# A helical minibinder against an AMP-binding enzyme

The binder covers a surface near the C-terminal end of its target, an AMP-binding enzyme from Pseudomonadota (the sequence may be a single domain). The site comprises a short helix, the loop before it and the tail after it.

Target sequence: MFISGGENVYPAEIEAVVAGIAGVKEAATVGVADERWGEVGHLFWVAHPGASVACRHSGSSSRNLARYKTPKHFSRIDALPRNGAGKVLKIFLREMAATETVSE

Starting binder, 87 residues: QSYKEKFKKIFDKNFPDYNENDEDYKEIKEVVELVKEIFDEFPGNKELEKKLLELFKVFAESKNKSNAKTLKTILRRIRRRYRRRNQ

A model of the two together, with the target as the first chain:
């Protein structure tokens, strides 16, 4: 859970919506610092082999998520980093997000 | 306690059977070398030292060698960022 604009945002809700998008194999969301909202979602997603769908395009559709829940940042990666128990290592994702958002 | 001692403690705890000539440890060797290069390039940077130690600890404790590719990507981006700060 992270807080965006004073509202609770639950990564699992976002991830469930995104997992239903054709071409998305799996996804994980982390909260990242934002000057305007306090925190915003950064979504990392893995495509099925051969898929061409841009998750940012599909994930920005507001039909299934309220605006404040919709991630502001999207990154495609080859695989989610996981430990031996299968848990996603979100600290690695937060570090990747920090280096990507600084480039602008 | 120095960052080298802390790093060695994490390494020895998690890779007691490490063999640098074993193909199964190639990715781990590459991670360790990159971490050492960054430590050597930015000596005395306590913020960076803490970050590198934490990332390596998470990697080592994950018991998942495939995370090495992701960690190497993160480490290269961190190094690039700190190089820009020092120009």
């Amino acid at each position: 859970m992270f807080i965006s604009g004073g509202e609770n945002v639950y990564p699992a809700e976002i991830e469930a919506v995104v997992a239903g998008i054709a071409g998305v194999k799996e996804a994980a969301t982390v909260g990242v610092a934002d000057e305007r909202w306090g925190e915003v979602g950064h979504l990392f997603w893995v495509a099925h082999p051969g898929a061409s769908v841009a998750c940012r395009h599909s994930g920005s559709s507001s039909r299934n998520l309220a605006r404040y829940k919709t991630p502001k940042h999207f990154s495609r990666i080859d695989a989610l980093p996981r430990n031996g128990a299968g848990k996603v290592l979100k600290i690695f994702l937060r570090e990747m997000a920090a280096t990507e958002t600084v480039s602008e | 306690q120095s960052y080298k001692e802390k790093f060695k403690k994490i390494f020895d705890k998690n890779f007691p059977d490490y063999n640098e000539n074993d193909e199964d440890y190639k990715e781990i060797k590459e991670v360790v070398e990159l971490v050492k290069e960054i430590f050597d390039e930015f000596p005395g940077n306590k913020e960076l030292e803490k970050k590198l130690l934490e990332l390596f600890k998470v990697f080592a404790e994950s018991k998942n060698k495939s995370n090495a590719k992701t960690l190497k990507t993160i480490l290269r981006r961190i190094r690039r960022r700190y190089r820009r700060r020092n120009q």

Binder helices 3 and 4 face this surface. Leu55, Val58, Leu71 and Ile74 gather around target Phe92, Lys51 pairs with target Glu95, and Ser62, Asn64 and Asn67 hydrogen-bond to the backbone of the target's loop.

All structures and outcomes here are computed predictions, not measurements. Each trial makes substitutions in the working design, the best binder so far, and is compared with it.

## Trial 1: Val58Leu/Ser62His

With Val58Leu/Ser62His, predicted affinity falls. Leu58, on helix 3, keeps target Ile91 and Phe92 but loses Leu89. His62 gains Leu89 while giving up the backbone hydrogen bond to target Gly84. Either larger side chain may fit poorly here, and neither is kept.

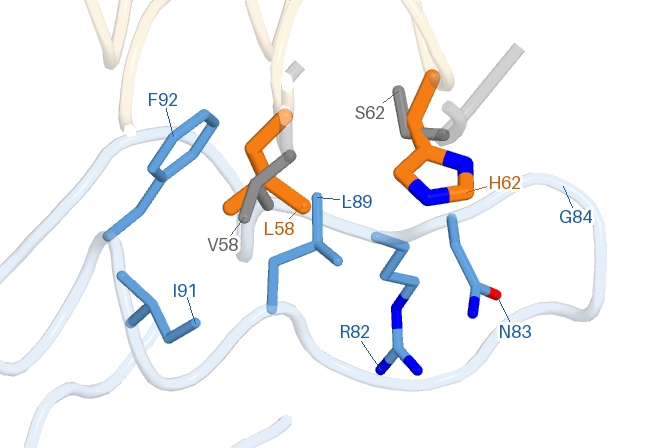
Val58Leu/Ser62His near target Gly84, Leu89, Ile91 and Phe92, with old side chains gray, new ones orange and target residues blue. Each close-up shows one of several predicted models, with close polar atoms joined by dashes; the text counts only contacts that most of the models share.

## Trial 2: Leu55Lys/Asn67Arg

Predicted affinity falls sharply for Leu55Lys/Asn67Arg, and no reliable binding mode emerges. Leu55 normally rests against target Phe92 and Glu95, while Asn67 hydrogen-bonds to the backbone of target Arg82. Long cationic side chains could upset either site, so the pair is dropped.

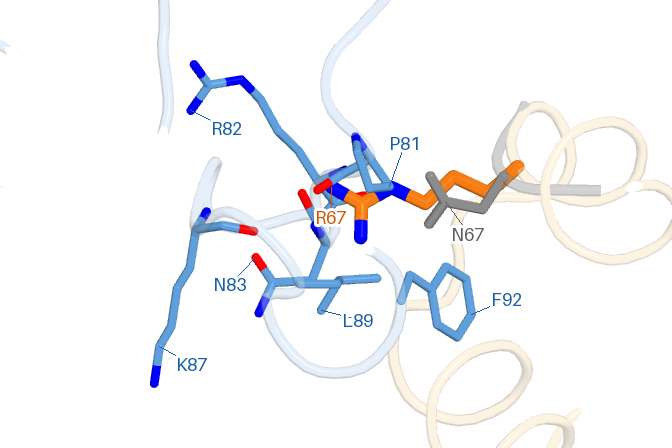
Asn67Arg, overlaid on the earlier pose, near target Pro81, Arg82 and Phe92.

## Trial 3: Lys9Glu/Arg81Lys

Lys9Glu/Arg81Lys raises predicted affinity and becomes the working design. Position 9, on helix 1, lies outside the interface. On helix 4, Arg81 only grazes the target, whereas Lys81 settles against target Val102, as does binder Arg80. A better hold on the tail may outweigh the lost salt bridge between binder Arg77 and target Glu100.

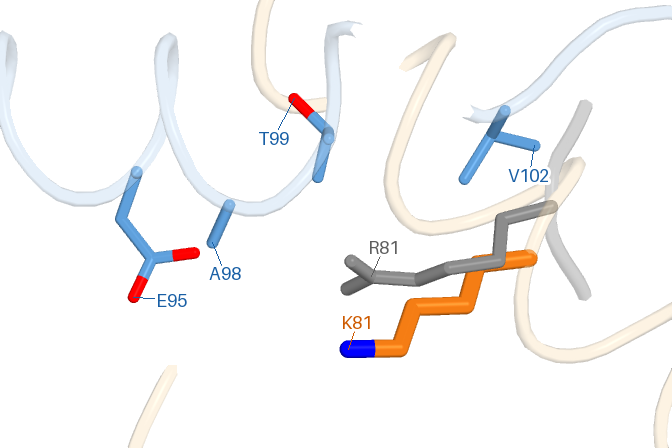
Arg81Lys near target Glu95, Ala98, Thr99 and Val102.

## Trial 4: Glu54Asp/Phe59Lys

Glu54Asp/Phe59Lys lowers predicted affinity and is discarded. Aspartate, one methylene shorter than glutamate, largely loses the contact with target Ile91. Position 59 only brushes target Phe92 before and after, though the aromatic ring may help support the binder's own fold.

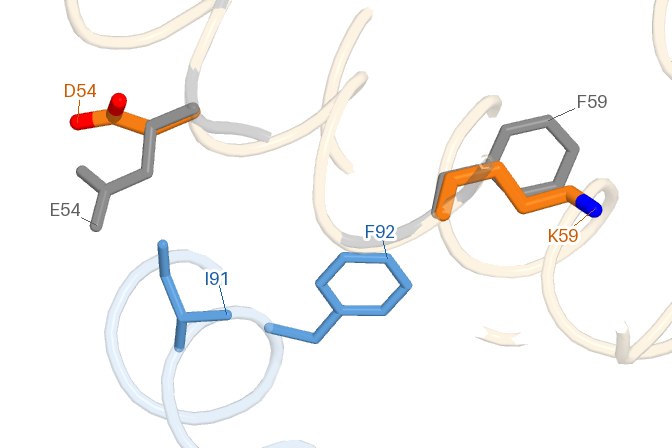
Glu54Asp/Phe59Lys near target Ile91 and Phe92.

## Trial 5: Lys51Trp/Arg80Leu

Predicted affinity holds about level with Lys51Trp/Arg80Leu. Trp51 replaces the salt bridge to target Glu95 with a hydrogen bond and also leans on Ile91. Leu80 gives up most of arginine's contact with the target's tail. The substitutions may offset each other or each matter little, and the working design stays.

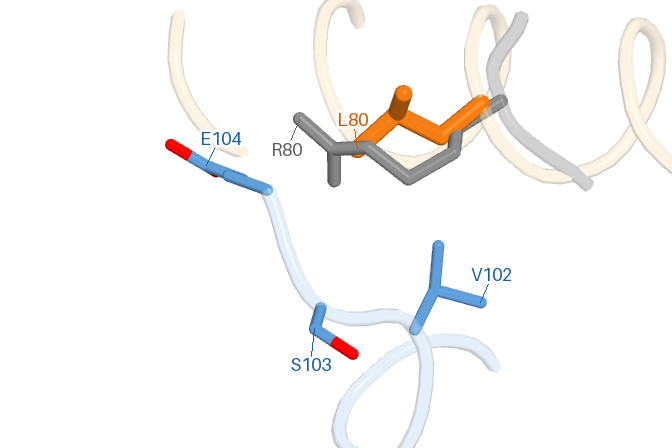
Arg80Leu near target Val102, Ser103 and Glu104.

## Trial 6: Asn64Tyr/Ile74Ala

With Asn64Tyr/Ile74Ala, predicted affinity drops. In the binder's loop, Tyr64 trades the hydrogen bond to target Arg82 for packing against Asn83 and Gly84. Alanine scarcely reaches target Phe92, Glu95 and Met96, which Ile74 covers, suggesting an underfilled interface. Both are set aside.

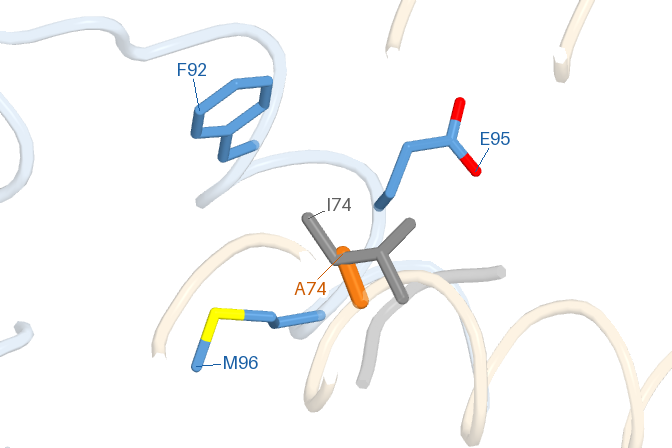
Ile74Ala near target Phe92, Glu95 and Met96.

## Trial 7: Glu37Lys/Leu55Asp

Glu37Lys/Leu55Asp brings a large fall in predicted affinity and is rejected. Position 37, on helix 2, is away from the target. Asp55 loses leucine's contacts with target Ile91 and Phe92 and puts a negative charge beside Glu95. Lost hydrophobic packing and charge repulsion are the likely causes.

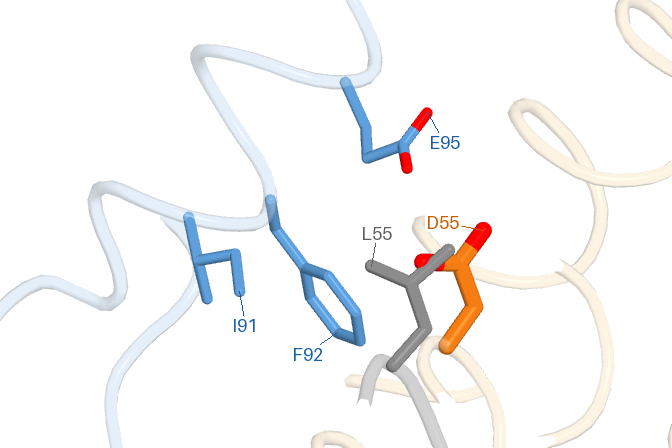
Leu55Asp near target Ile91, Phe92 and Glu95.

## Trial 8: Leu71Ser/Arg80Ser

Predicted affinity declines with Leu71Ser/Arg80Ser, so the working design stands. Both serines shorten the reach of helix 4: position 71 nearly loses target Phe92, and position 80 releases the tail. Since Arg80Leu is tolerated in trial 5, losing Leu71 may matter more.

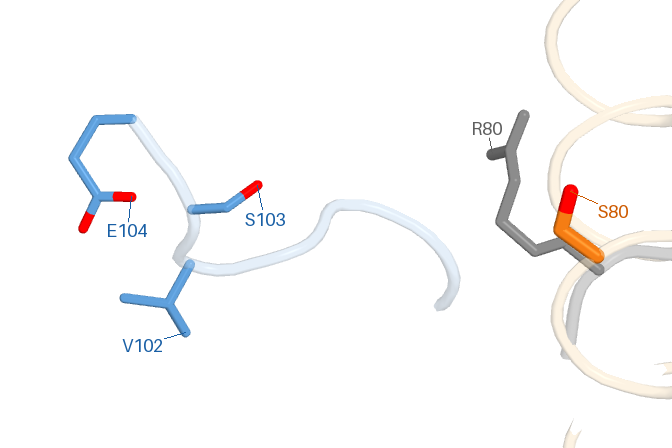
Arg80Ser near target Val102, Ser103 and Glu104.

## Trial 9: Lys36Arg/Ser66Ala

Lys36Arg/Ser66Ala leaves predicted affinity essentially unchanged and is not adopted. These conservative substitutions, on helices 2 and 4, affect positions with no lasting target contact. Binder Arg80 slips off target Val102 at no evident cost.

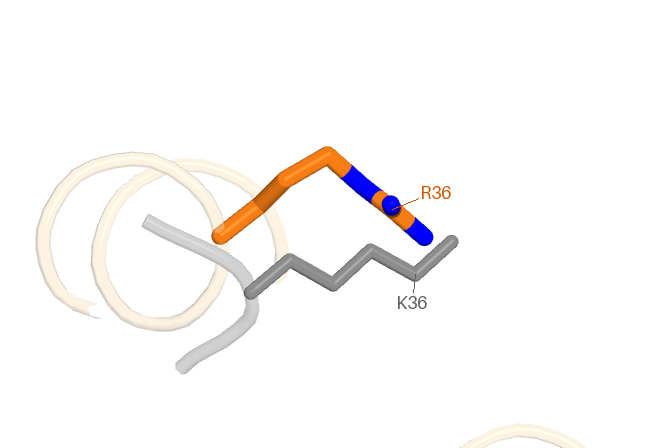
Lys36Arg, with no target residue close enough to draw.

## Trial 10: Asn64Gln/Ile78Tyr

Predicted affinity rises with Asn64Gln/Ile78Tyr, and both are carried forward. Gln64 exchanges the hydrogen bond to target Arg82 for packing against Asn83 and Gly84. Where Ile78 only skims target Glu95 and Thr99, Tyr78 lies against both and hydrogen-bonds to Glu95. Tyrosine's reach and hydroxyl plausibly help, though its effect is not isolated. Binder Thr70 also gains target Phe92 and Met96, while Leu71 leaves Phe92.

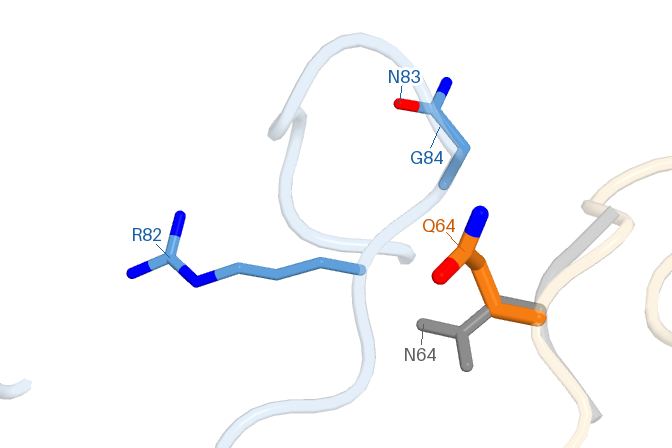
Asn64Gln near target Arg82, Asn83 and Gly84.

## Trial 11: Tyr3Glu/Lys6Glu

Tyr3Glu/Lys6Glu makes no clear difference to predicted affinity and is not retained. Both positions lie on helix 1, clear of the target, so the added negative charge has no direct partner.

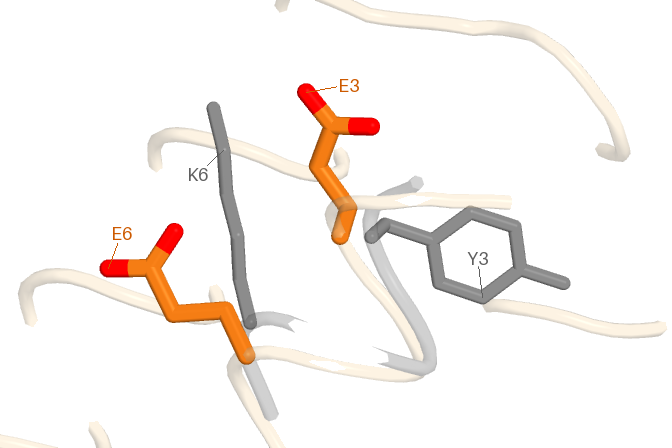
Tyr3Glu/Lys6Glu, with no target residue within drawing range.

## Trial 12: Lys51Thr/Val58Met

With Lys51Thr/Val58Met, predicted affinity falls steeply, and the pair is dropped. Threonine is short and uncharged, and the salt bridge to target Glu95 disappears. Met58, like Leu58 earlier, keeps target Ile91 and Phe92 but loses Leu89, hinting that compact valine fits better.

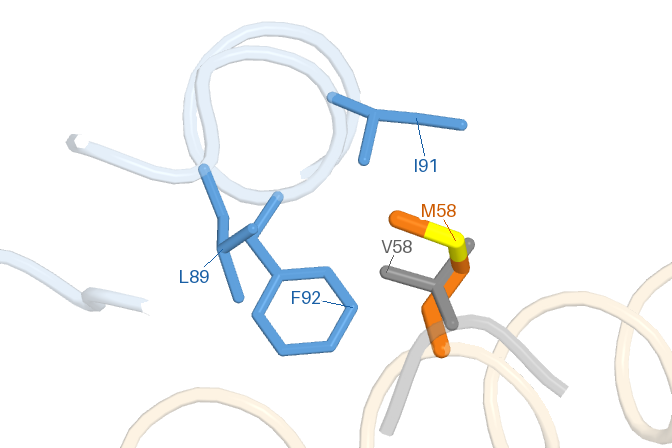
Val58Met near target Leu89, Ile91 and Phe92.

## Trial 13: Leu55Glu/Arg77His

Predicted affinity plunges for Leu55Glu/Arg77His, leaving no dependable pose and nothing to carry forward. Glutamate again brings charge to leucine's place beside target Ile91, Phe92 and Glu95. Histidine may also be too short to reproduce Arg77's hydrogen bond to the backbone of target Met96 and its contact with Thr99.

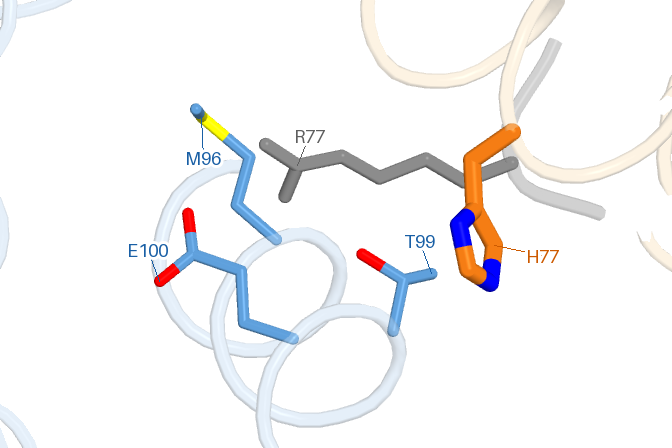
Arg77His near target Met96, Thr99 and Glu100.

## Trial 14: Lys51Met/Ile74Arg

Lys51Met/Ile74Arg lowers predicted affinity greatly and is discarded. No convincing complex is modelled, so only the old contacts offer clues. Methionine lacks the charge that pairs Lys51 with target Glu95, and arginine brings a bulky cation to the largely nonpolar surface of target Phe92 and Met96.

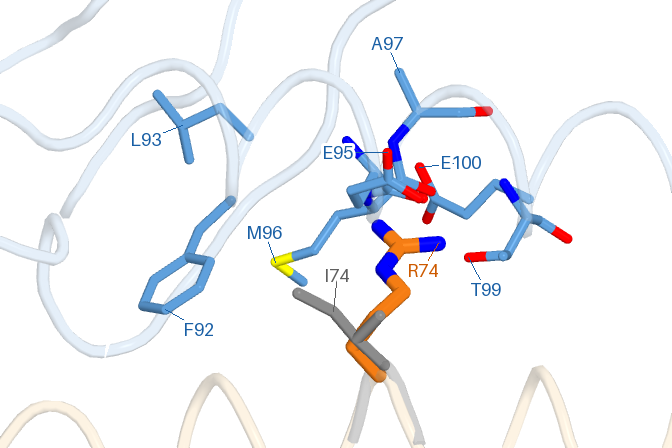
Ile74Arg, overlaid on the earlier pose, near target Phe92, Glu95, Met96 and Glu100.

## Trial 15: Leu55Phe/Arg84Asn

Predicted affinity falls with Leu55Phe/Arg84Asn, and neither is kept. Binder position 84 has no stable contact either way. Phe55 retains target Glu95 but loses Ile91 and Phe92, and binder Lys51 loses its salt bridge. Position 55 appears to need leucine's shape as well as its hydrophobicity.

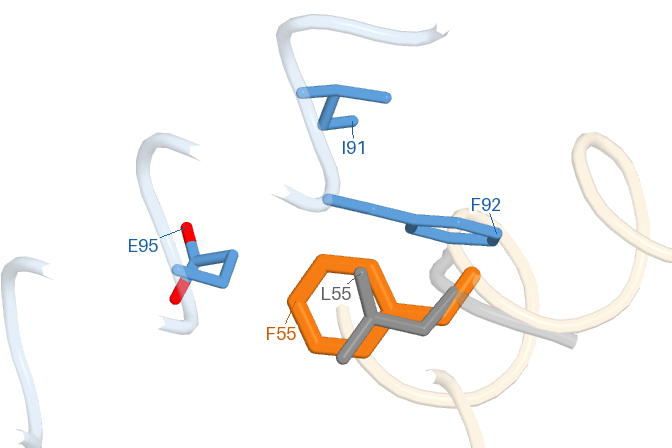
Leu55Phe near target Ile91, Phe92 and Glu95.

## Trial 16: Ile74Arg/Tyr78Phe

Under Ile74Arg/Tyr78Phe, predicted affinity decreases and the binder shifts position. Arg74 leaves target Phe92, forming a salt bridge with Glu100 and a hydrogen bond to Ser75. Phe78, lacking the hydroxyl, loses target Glu95, as does binder Lys51. The new polar contacts apparently fail to compensate, and the working design remains.

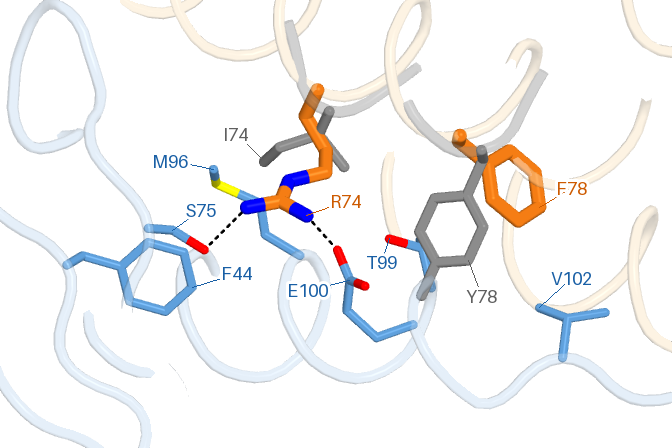
Ile74Arg/Tyr78Phe, with the old binder overlaid on the new pose, near target Ser75, Met96, Thr99, Glu100 and Val102.

## Trial 17: Lys51Arg/Phe59Asn

Lys51Arg/Phe59Asn cuts predicted affinity sharply and is rejected. Arg51 preserves the salt bridge to target Glu95, and Asn59 rests against Phe92. Binder Lys69 loses its salt bridge to target Asp78, but the contacts hardly explain so large a fall. As in trial 4, removing Phe59 may unsettle the binder itself.

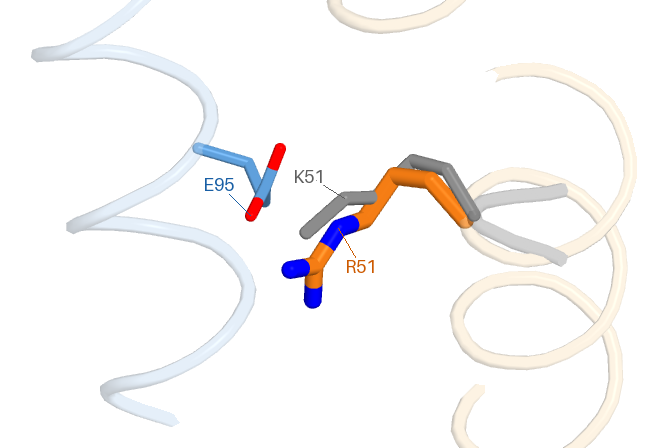
Lys51Arg beside target Glu95.

## Trial 18: Ile10Thr/Thr70Ile

With Ile10Thr/Thr70Ile, predicted affinity rises, giving a new working design. Position 10, on helix 1, stays clear of the target. Ile70 keeps threonine's contacts with target Phe92 and Met96 and adds Pro81, while binder Thr73 and Arg77 close against Met96. Replacing a hydroxyl with hydrocarbon probably suits this nonpolar patch.

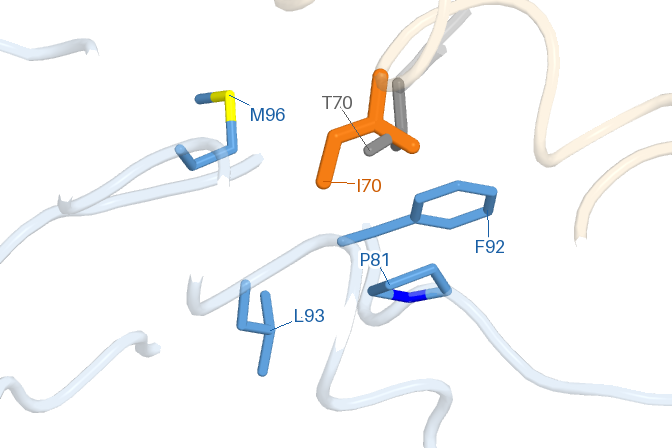
Thr70Ile near target Pro81, Phe92, Leu93 and Met96.

## The final design

The best design overall carries Lys9Glu/Ile10Thr/Asn64Gln/Thr70Ile/Ile78Tyr/Arg81Lys. Its interface is modelled with confidence, and its predicted affinity is far above that of the starting binder.

Final sequence: QSYKEKFKETFDKNFPDYNENDEDYKEIKEVVELVKEIFDEFPGNKELEKKLLELFKVFAESKQKSNAKILKTILRRYRRKYRRRNQ

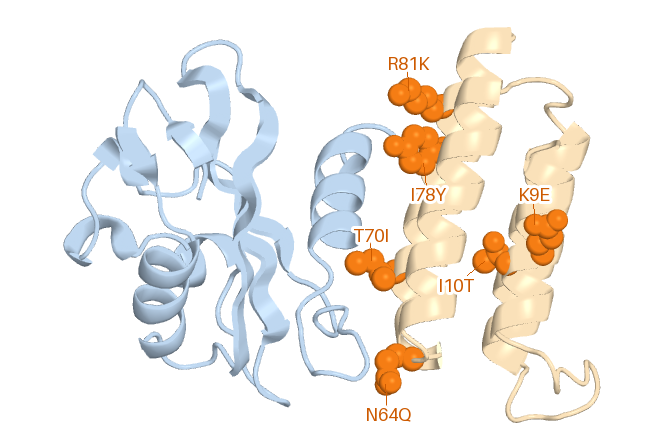
The final complex, with the target pale blue, the binder pale orange and side chains that differ from the start as orange spheres.

## What this target wants from a binder

The predictions favor aliphatic side chains around target Ile91, Phe92 and Met96: leucine at binder position 55, valine at 58, and isoleucine at 70 and 74. Because substitutions come in pairs, these individual preferences are inferences.

Beside that core, target Glu95 takes a salt bridge from binder Lys51 and a hydrogen bond from Tyr78, although tryptophan at 51 appears tolerated. Binder Ser62 and Asn67 hydrogen-bond to the backbone of the target's loop, and Gln64 packs against it. The long side chains of binder Arg77, Arg80 and Lys81 cover the tail, with Arg80 apparently replaceable.

The predictions argue against charge or an aromatic ring at binder position 55, longer side chains at 58, and alanine or arginine at 74. They also favor keeping Phe59 and Leu71, even though neither packs firmly against the target in the final model.